The binder, a nanobody, covers a mostly helical surface of a UPF0033 domain-containing protein from Gammaproteobacteria, where hydrophobic side chains lie among polar and charged ones. All structures and binding outcomes here are computed, and none has been measured.

Target: MECDIELDATGLLCPEPVMLLHEKMPDMESGAVLKVRATDPSTTRDIPQFCRFLGHTLLEQHEEDKAFIYFIQKA

Starting nanobody: QVQLQESGGGLVQAGGSLRLSCAASGNIHSITGMGWYRQAPGKEREFVAGILLGLPLYADSVKGRFTISRDNAKNTVYLQMNSLKPEDTAVYYCAAELPHSDDLYWGQGTQVTVSS

Predicted starting complex, target first:
């Protein structure tokens, strides 16, 4: 899936990946797609929760090379 | 089932302050996030502030002026709104997130009007 911006959250632990998302996403235009790479398993719950709560769309979530990959469309 | 009751809205002059409250009742132990959205006439409902994973989160437009807090004993979140501007005029909705829900739970809304 294509994206407009990539974000490296590898090595970060709860709640730091969500903090990083919240710091970065205000810089994005509405409809832009962010690719997130994370290593903390808690992100499999936390990032979908963040998207629902903030009104963003989680387009895709999968695992790749011992990481968790998320594609998020900014509301 | 969760019920949300907002209070604290009203009319205030620009530069003034208001404090909103949202009390949760019902199946409150399932709530994973609580916060505030607002909707101005002719606009889409937008995120204002919330507490998620113990983190206070703010929309850029209110950062530094609004403060969210939570009283866990009362299952209530508060929104302290300082340095209010006319563009803050909206209906403010309390929102709650439950696990495995596709949507947020909403309160009935409370009107905030900021006059110039």
């Amino acid at each position: 899936m294509e994206c407009d911006i990539e974000l490296d959250a590898t090595g970060l632990l709860c709640p730091e990946p969500v903090m990083l998302l919240h710091e970065k996403m205000p810089d994005m235009e509405s409809g832009a797609v962010l690719k997130v790479r994370a290593t903390d398993p808690s992100t499999t719950r936390d990032i979908p929760q963040f998207c629902r709560f903030l009104g963003h769309t989680l387009l895709e979530q999968h695992e790749e090379d011992k990481a968790f990959i998320y594609f998020i469309q900014k509301a | 089932q969760v019920q949300l009751q907002e209070s604290g809205g009203g009319l205030v002059q620009a530069g003034g302050s208001l404090r909103l409250s949202c009390a949760a009742s019902g199946n409150i132990h399932s709530i994973t996030g609580m916060g505030w959205y607002r909707q101005a006439p002719g606009k889409e409902r937008e995120f204002v502030a919330g507490i998620l994973l113990g983190l206070p989160l703010y929309a850029d437009s209110v950062k530094g002026r609004f403060t969210i807090s939570r009283d866990n004993a009362k299952n209530t979140v508060y929104l302290q709104m300082n340095s209010l501007k006319p563009e803050d005029t909206a209906v403010y909705y309390c929102a709650a997130e439950l696990p495995h829900s596709d949507d947020l739970y909403w309160g009935q809304g409370t009107q905030v009007t900021v006059s110039s």

Numbering runs sequentially along each chain, without an antibody scheme. The nanobody's CDR2 loop lies across the target's V18, M19, H22 and F50. CDR1 reaches target Q49, CDR3 reaches R52, and the framework meets F53 and L54. Each design makes replacements in the template, the best binder so far, and is compared with it.

## Design 1: position 52

Problem: Suppose CDR2 takes L52->M. Would that upgrade predicted binding?

Solution: No, it is more of a wash. Methionine keeps leucine's contacts with target Q49, F50 and F53 and also reaches D46, to no evident benefit.

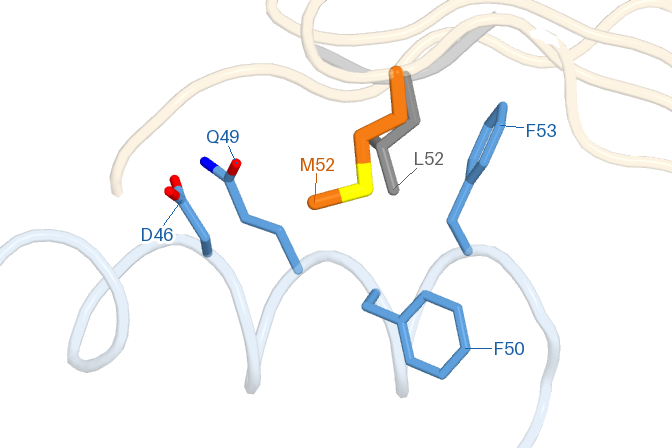
L52->M beside target D46, Q49, F50 and F53, with the old side chain gray, the new one orange and target residues blue. Each close-up shows one of several predicted models, with close polar atoms joined by dashes; the description keeps to bonds found in a majority of the models.

## Design 2: position 97

Problem: True or false: with E97->D in CDR3, predicted binding is weaker than the template's.

Solution: False; it is roughly equal. The shorter acid keeps the salt bridge to target R52, hydrogen-bonds to Q49 and touches F53. Either acid seems to serve.

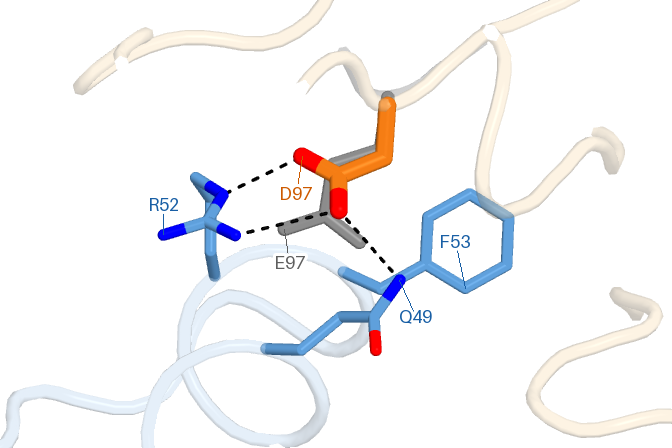
E97->D with target Q49, R52 and F53.

## Design 3: positions 51 and 53

Problem: Give a verdict on I51->F with L53->F in CDR2: tighter, looser or the same predicted binding?

Solution: Looser. Binder position 51 only grazes the target either way. The ring at 53 keeps target D46 but trades V18 for Q49, and framework Y37 loses its hydrogen bond to target G55. Added bulk may disturb the loop, though neither replacement is isolated.

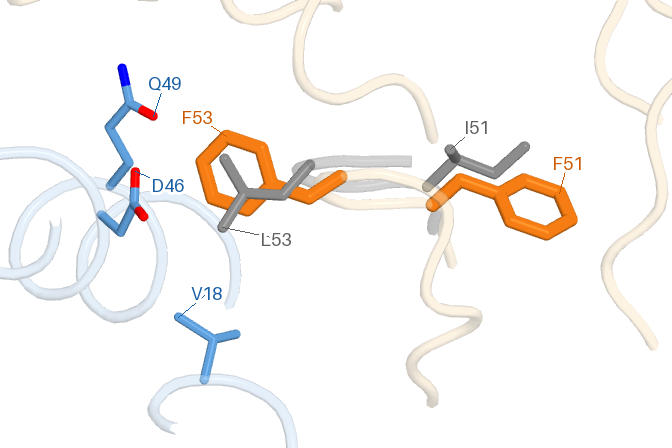
L53->F and I51->F with target V18, D46 and Q49.

## Design 4: across the loops

Problem: Can T32->V in CDR1, L53->G in CDR2, and S101->E and L104->P in CDR3 together out-bind the template?

Solution: No, the prediction is a tie. Binder V32 trades a hydrogen bond to target Q49 for packing against R45 and Q49. Glycine gives up target V18 and D46, binder positions 101 and 104 disengage, and binder Y37 loses its hydrogen bonds. The contacts do not explain why these losses cost so little.

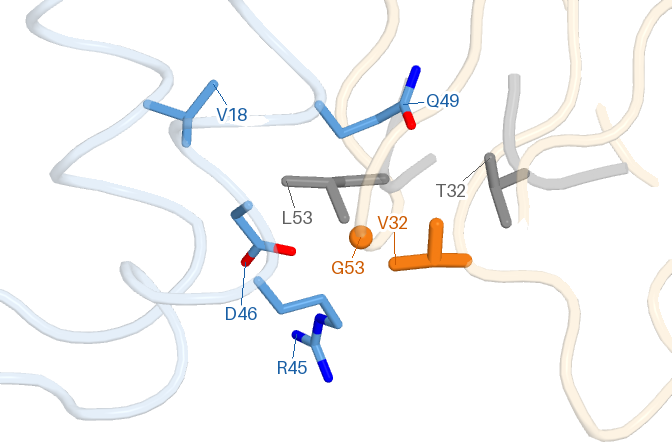
T32->V and L53->G with target V18, R45, D46 and Q49.

## Design 5: positions 57 and 97

Problem: Is there any predicted binding penalty from L57->F in CDR2 with E97->P in CDR3?

Solution: None, and no bonus either. Like leucine, phenylalanine meets target H22, F50 and L54. Proline gives up the salt bridge to target R52 and rests against Q49 and F53, hinting that the bridge is dispensable.

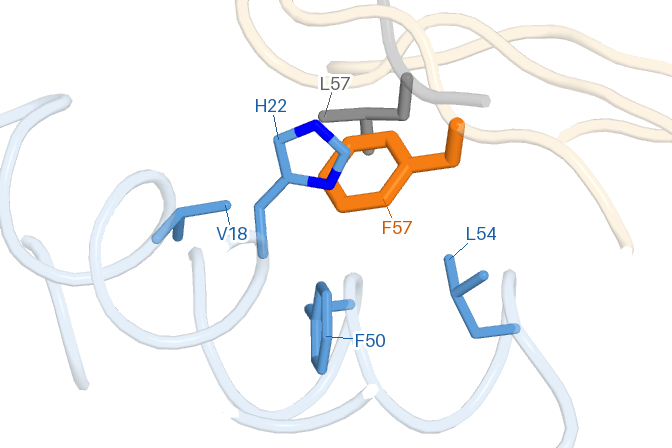
L57->F with target V18, H22, F50 and L54.

## Design 6: CDR1 and CDR2

Problem: Suppose CDR1 takes T32->N and G35->L, and CDR2 takes L57->P and Y58->F. Is that a predicted upgrade?

Solution: No, a large downgrade, with no reliable bound structure to inspect. Leucine may crowd the spot where glycine skirts target F53, or proline may spoil the fit against H22, F50 and L54. No single replacement can be blamed.

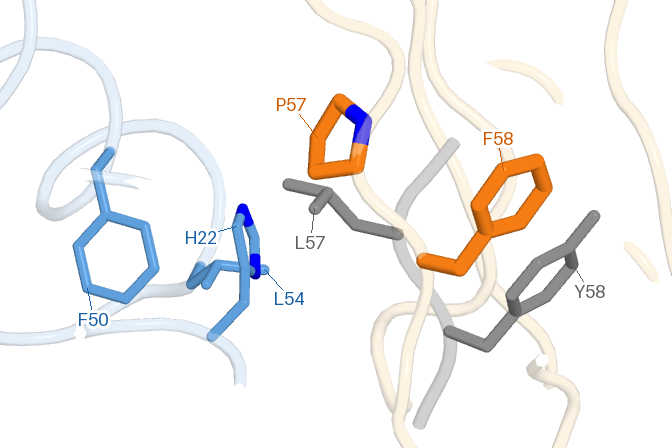
L57->P and Y58->F with target H22, F50 and L54.

## Design 7: position 55

Problem: True or false: L55->N in CDR2 is predicted to bind less tightly than the template.

Solution: True. Asparagine still touches target M19, but a polar amide is probably a poorer partner than leucine for that greasy side chain. Binder E97 gains a hydrogen bond to target Q49, while binder Y37 loses one to G55.

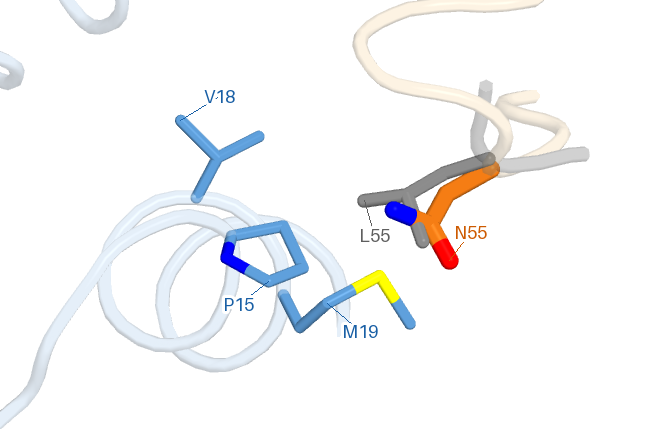
L55->N with target P15, V18 and M19.

## Design 8: across the loops

Problem: What is the predicted verdict on T32->I in CDR1, L52->M and L55->P in CDR2, and S101->F in CDR3: tighter, looser or the same?

Solution: Much looser, and the binder's placement is uncertain. L52->M is neutral alone, so suspicion falls on the others or the combination. Losing the leucine beside target M19 is one plausible cause.

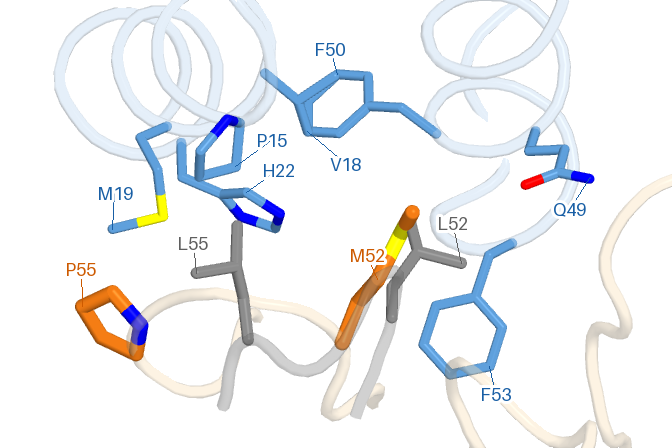
L52->M and L55->P with target residues including M19, Q49, F50 and F53.

## Design 9: position 57

Problem: Can L57->I in CDR2 out-bind the template?

Solution: No, it is predicted to fall short. Leucine fits against target H22, F50 and L54, but isoleucine yields no trustworthy complex. Since phenylalanine is tolerated in design 5, branching next to the backbone is a likelier problem than size.

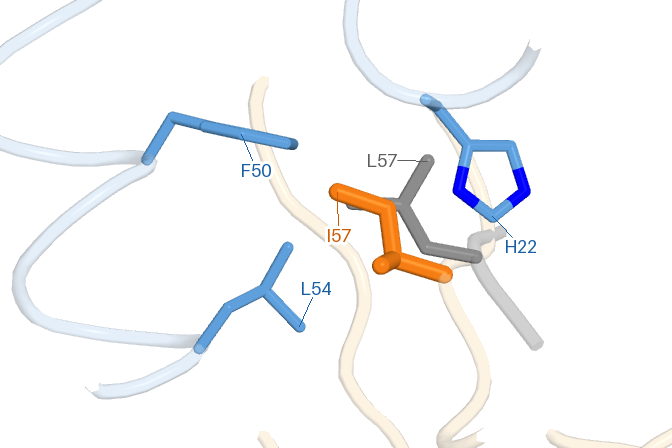
L57->I with target H22, F50 and L54.

## Design 10: positions 35 and 50 to 52

Problem: Does G35->L in CDR1, with G50->Q, I51->W and L52->Y in CDR2, carry a predicted penalty?

Solution: Yes, a heavy one, and the modelled placement is unreliable. All these positions border target F53 and all gain bulk, so together they may leave its ring no room.

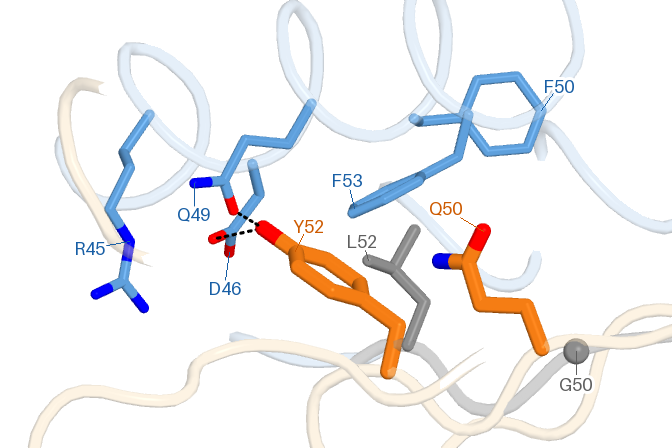
L52->Y and G50->Q with target R45, D46, Q49, F50 and F53.

## Design 11: position 104

Problem: Suppose CDR3 takes L104->F. Would predicted binding improve?

Solution: No, it is a wash. The ring lies against target R52 and F53 as leucine does, apparently filling the same role, while binder Y37 loses its bond to target G55.

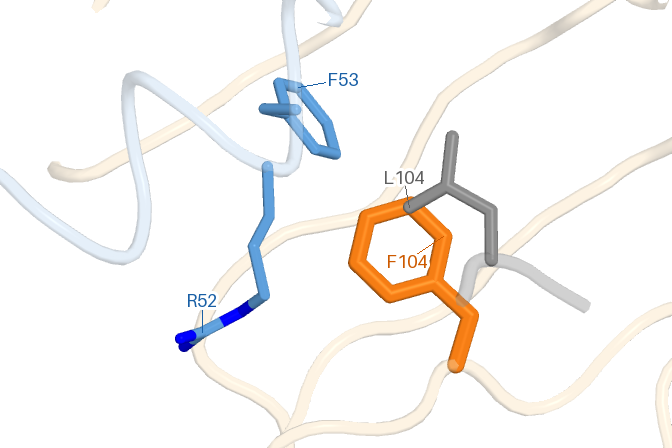
L104->F with target R52 and F53.

## Design 12: position 58

Problem: True or false: Y58->N in CDR2 weakens predicted binding.

Solution: False; it is about equal. Both residues only brush target H22, so the ring seems to add little. Binder Y37 and L104 let go of target G55 and F53, respectively, without evident cost.

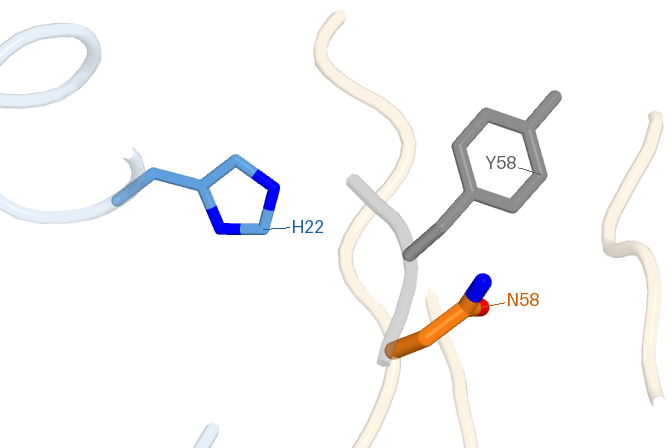
Y58->N with target H22.

## Design 13: position 97

Problem: Give a verdict on E97->L in CDR3: tighter, looser or the same predicted binding?

Solution: Tighter, and this becomes the template. Leucine gives up the salt bridge but stays against target Q49 and R52 and adds F53, which binder L104 releases. Aspartate and proline also reach that ring without a gain, so the advantage may lie in a longer nonpolar side chain covering both the ring and the arginine's stalk.

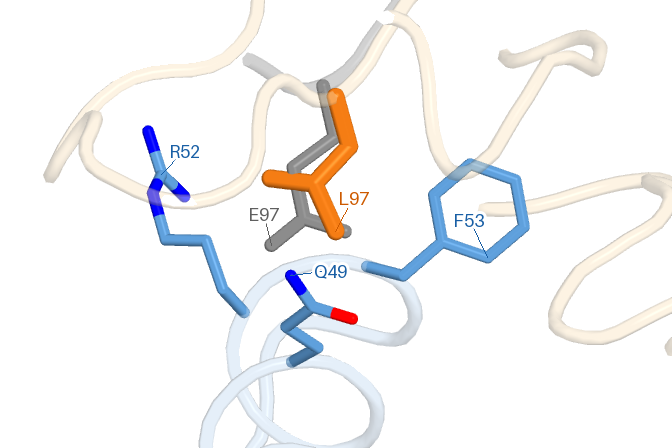
E97->L with target Q49, R52 and F53.

## Design 14: positions 101 and 102

Problem: Can S101->E with D102->N in CDR3 out-bind the new template?

Solution: Yes, it is predicted to, and both replacements carry forward. In this template, binder position 101 has no lasting contact before or after the change. Position 102 exchanges a backbone hydrogen bond to target R52 for packing against it, and binder L57 gains contact with target F50. These shifts do not clearly explain the improvement.

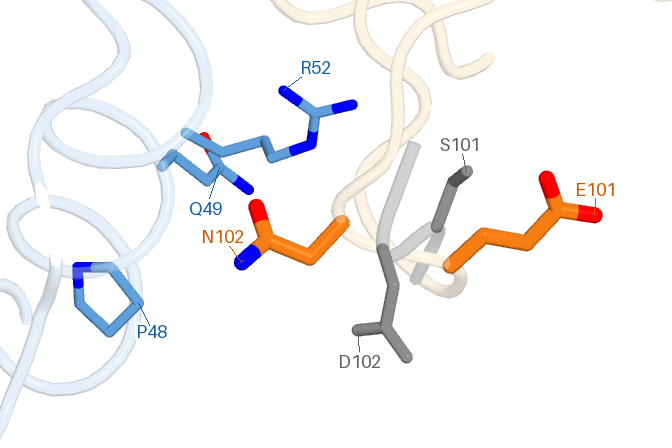
D102->N and S101->E with target P48, Q49 and R52.

## Design 15: across the loops

Problem: Any predicted penalty from T32->V and G33->A in CDR1, L53->G in CDR2 and N102->E in CDR3?

Solution: None; it is a bonus, and all four enter the template. Valine replaces the hydrogen bond to target Q49 with packing, and alanine's methyl settles against target F53. Glycine leaves target D46, and binder E102 only skims R52.

Elsewhere, binder L104 regains target F53 as binder L52 and L57 leave it. Target R52 gains a backbone hydrogen bond from binder E101 and loses a salt bridge to binder D103. Snugger CDR1 packing may help, but no replacement is isolated, and T32->V and L53->G also appear in the tied design 4.

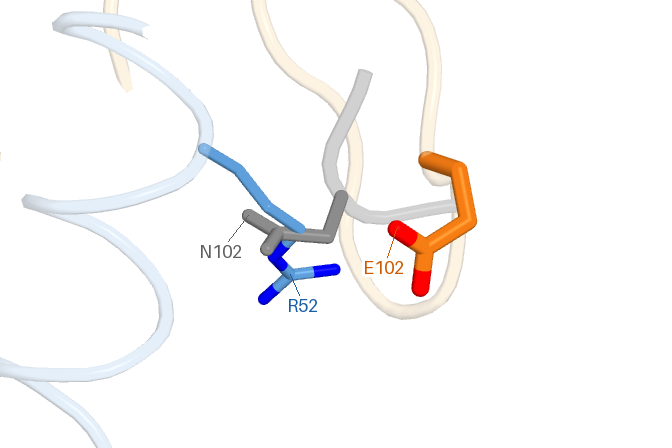
N102->E with target R52, the old binder overlaid on the new pose.

## Design 16: position 104

Problem: Suppose CDR3 now takes L104->P alone. Is that a predicted upgrade?

Solution: No, a downgrade, so leucine stays. Proline hardly reaches target F53, and binder L52 and L97 lose target Q49, despite new contacts with F53 and R52 elsewhere. The same replacement is tolerated within design 4, so its cost probably depends on the surrounding sequence.

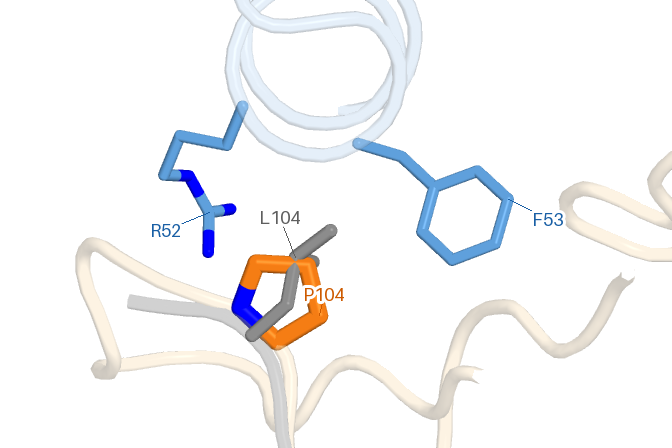
L104->P with target R52 and F53.

## Design 17: position 54

Problem: True or false: G54->N in CDR2 lowers predicted binding.

Solution: False; it stays about level. Neither residue makes lasting contact with the target, which probably explains the tolerance.

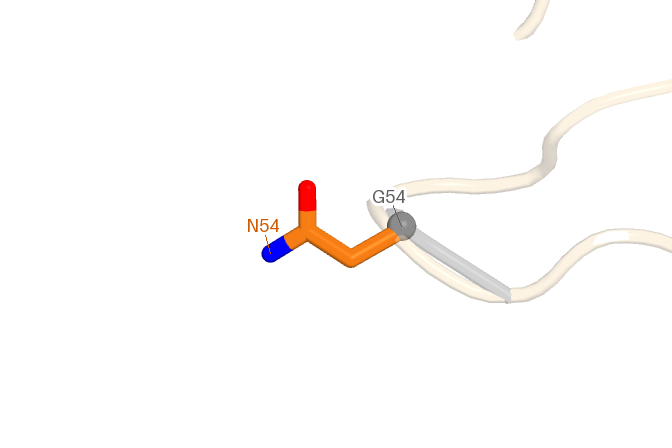
G54->N, with no target residue near enough to draw.

## Design 18: across the loops

Problem: What is the predicted verdict on I28->T in CDR1, G54->N in CDR2, and E101->A and D103->G in CDR3: tighter, looser or the same?

Solution: The same, so the template stands. Binder positions 28, 54 and 103 have no stable target contact either way. Alanine keeps the hydrogen bond from 101 to target R52, since the binder's backbone makes it.

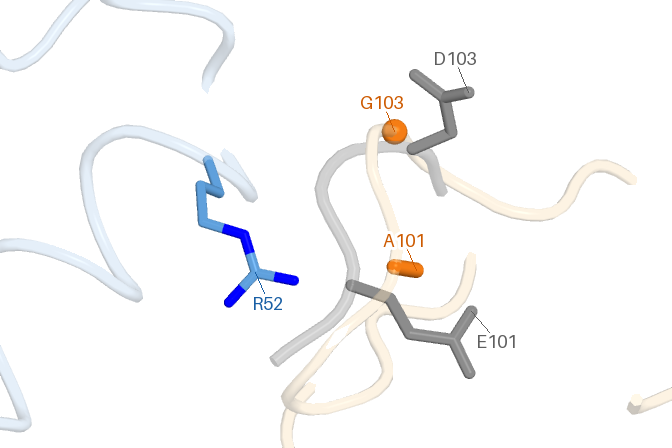
E101->A and D103->G with target R52.

## What the target wants

Design 15 is the best overall, with a confidently modelled interface and far better predicted binding than the start. It carries T32->V, G33->A, L53->G, E97->L, S101->E and D102->E.

Its sequence: QVQLQESGGGLVQAGGSLRLSCAASGNIHSIVAMGWYRQAPGKEREFVAGILGGLPLYADSVKGRFTISRDNAKNTVYLQMNSLKPEDTAVYYCAALLPHEEDLYWGQGTQVTVSS

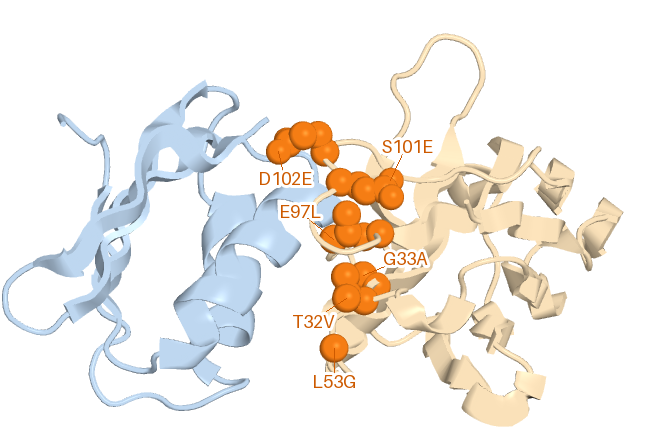
The whole final complex, with the target pale blue, the binder pale orange and side chains that differ from the start as orange spheres.

The predictions favor nonpolar cover around target F53, supplied by binder A33, F47, L97 and L104. Leucine at 97 is the clearest single gain, outdoing acids that form a salt bridge with target R52. The binder's V32 and L52 meet target Q49, its L55 covers target P15, V18 and M19, and its L57 fits against target H22 and F50. Hydrogen bonds involving backbone atoms link binder Y37, Y58 and E101 to target F53, H22 and R52, respectively, while side chains at binder positions 54, 58 and 101 appear easy to vary.

The predictions disfavor asparagine at binder position 55, isoleucine at 57 and, in the improved binder, proline at 104. They also caution against enlarging several residues together at 35 and 50 to 53, where the binder probably needs to leave room for the target.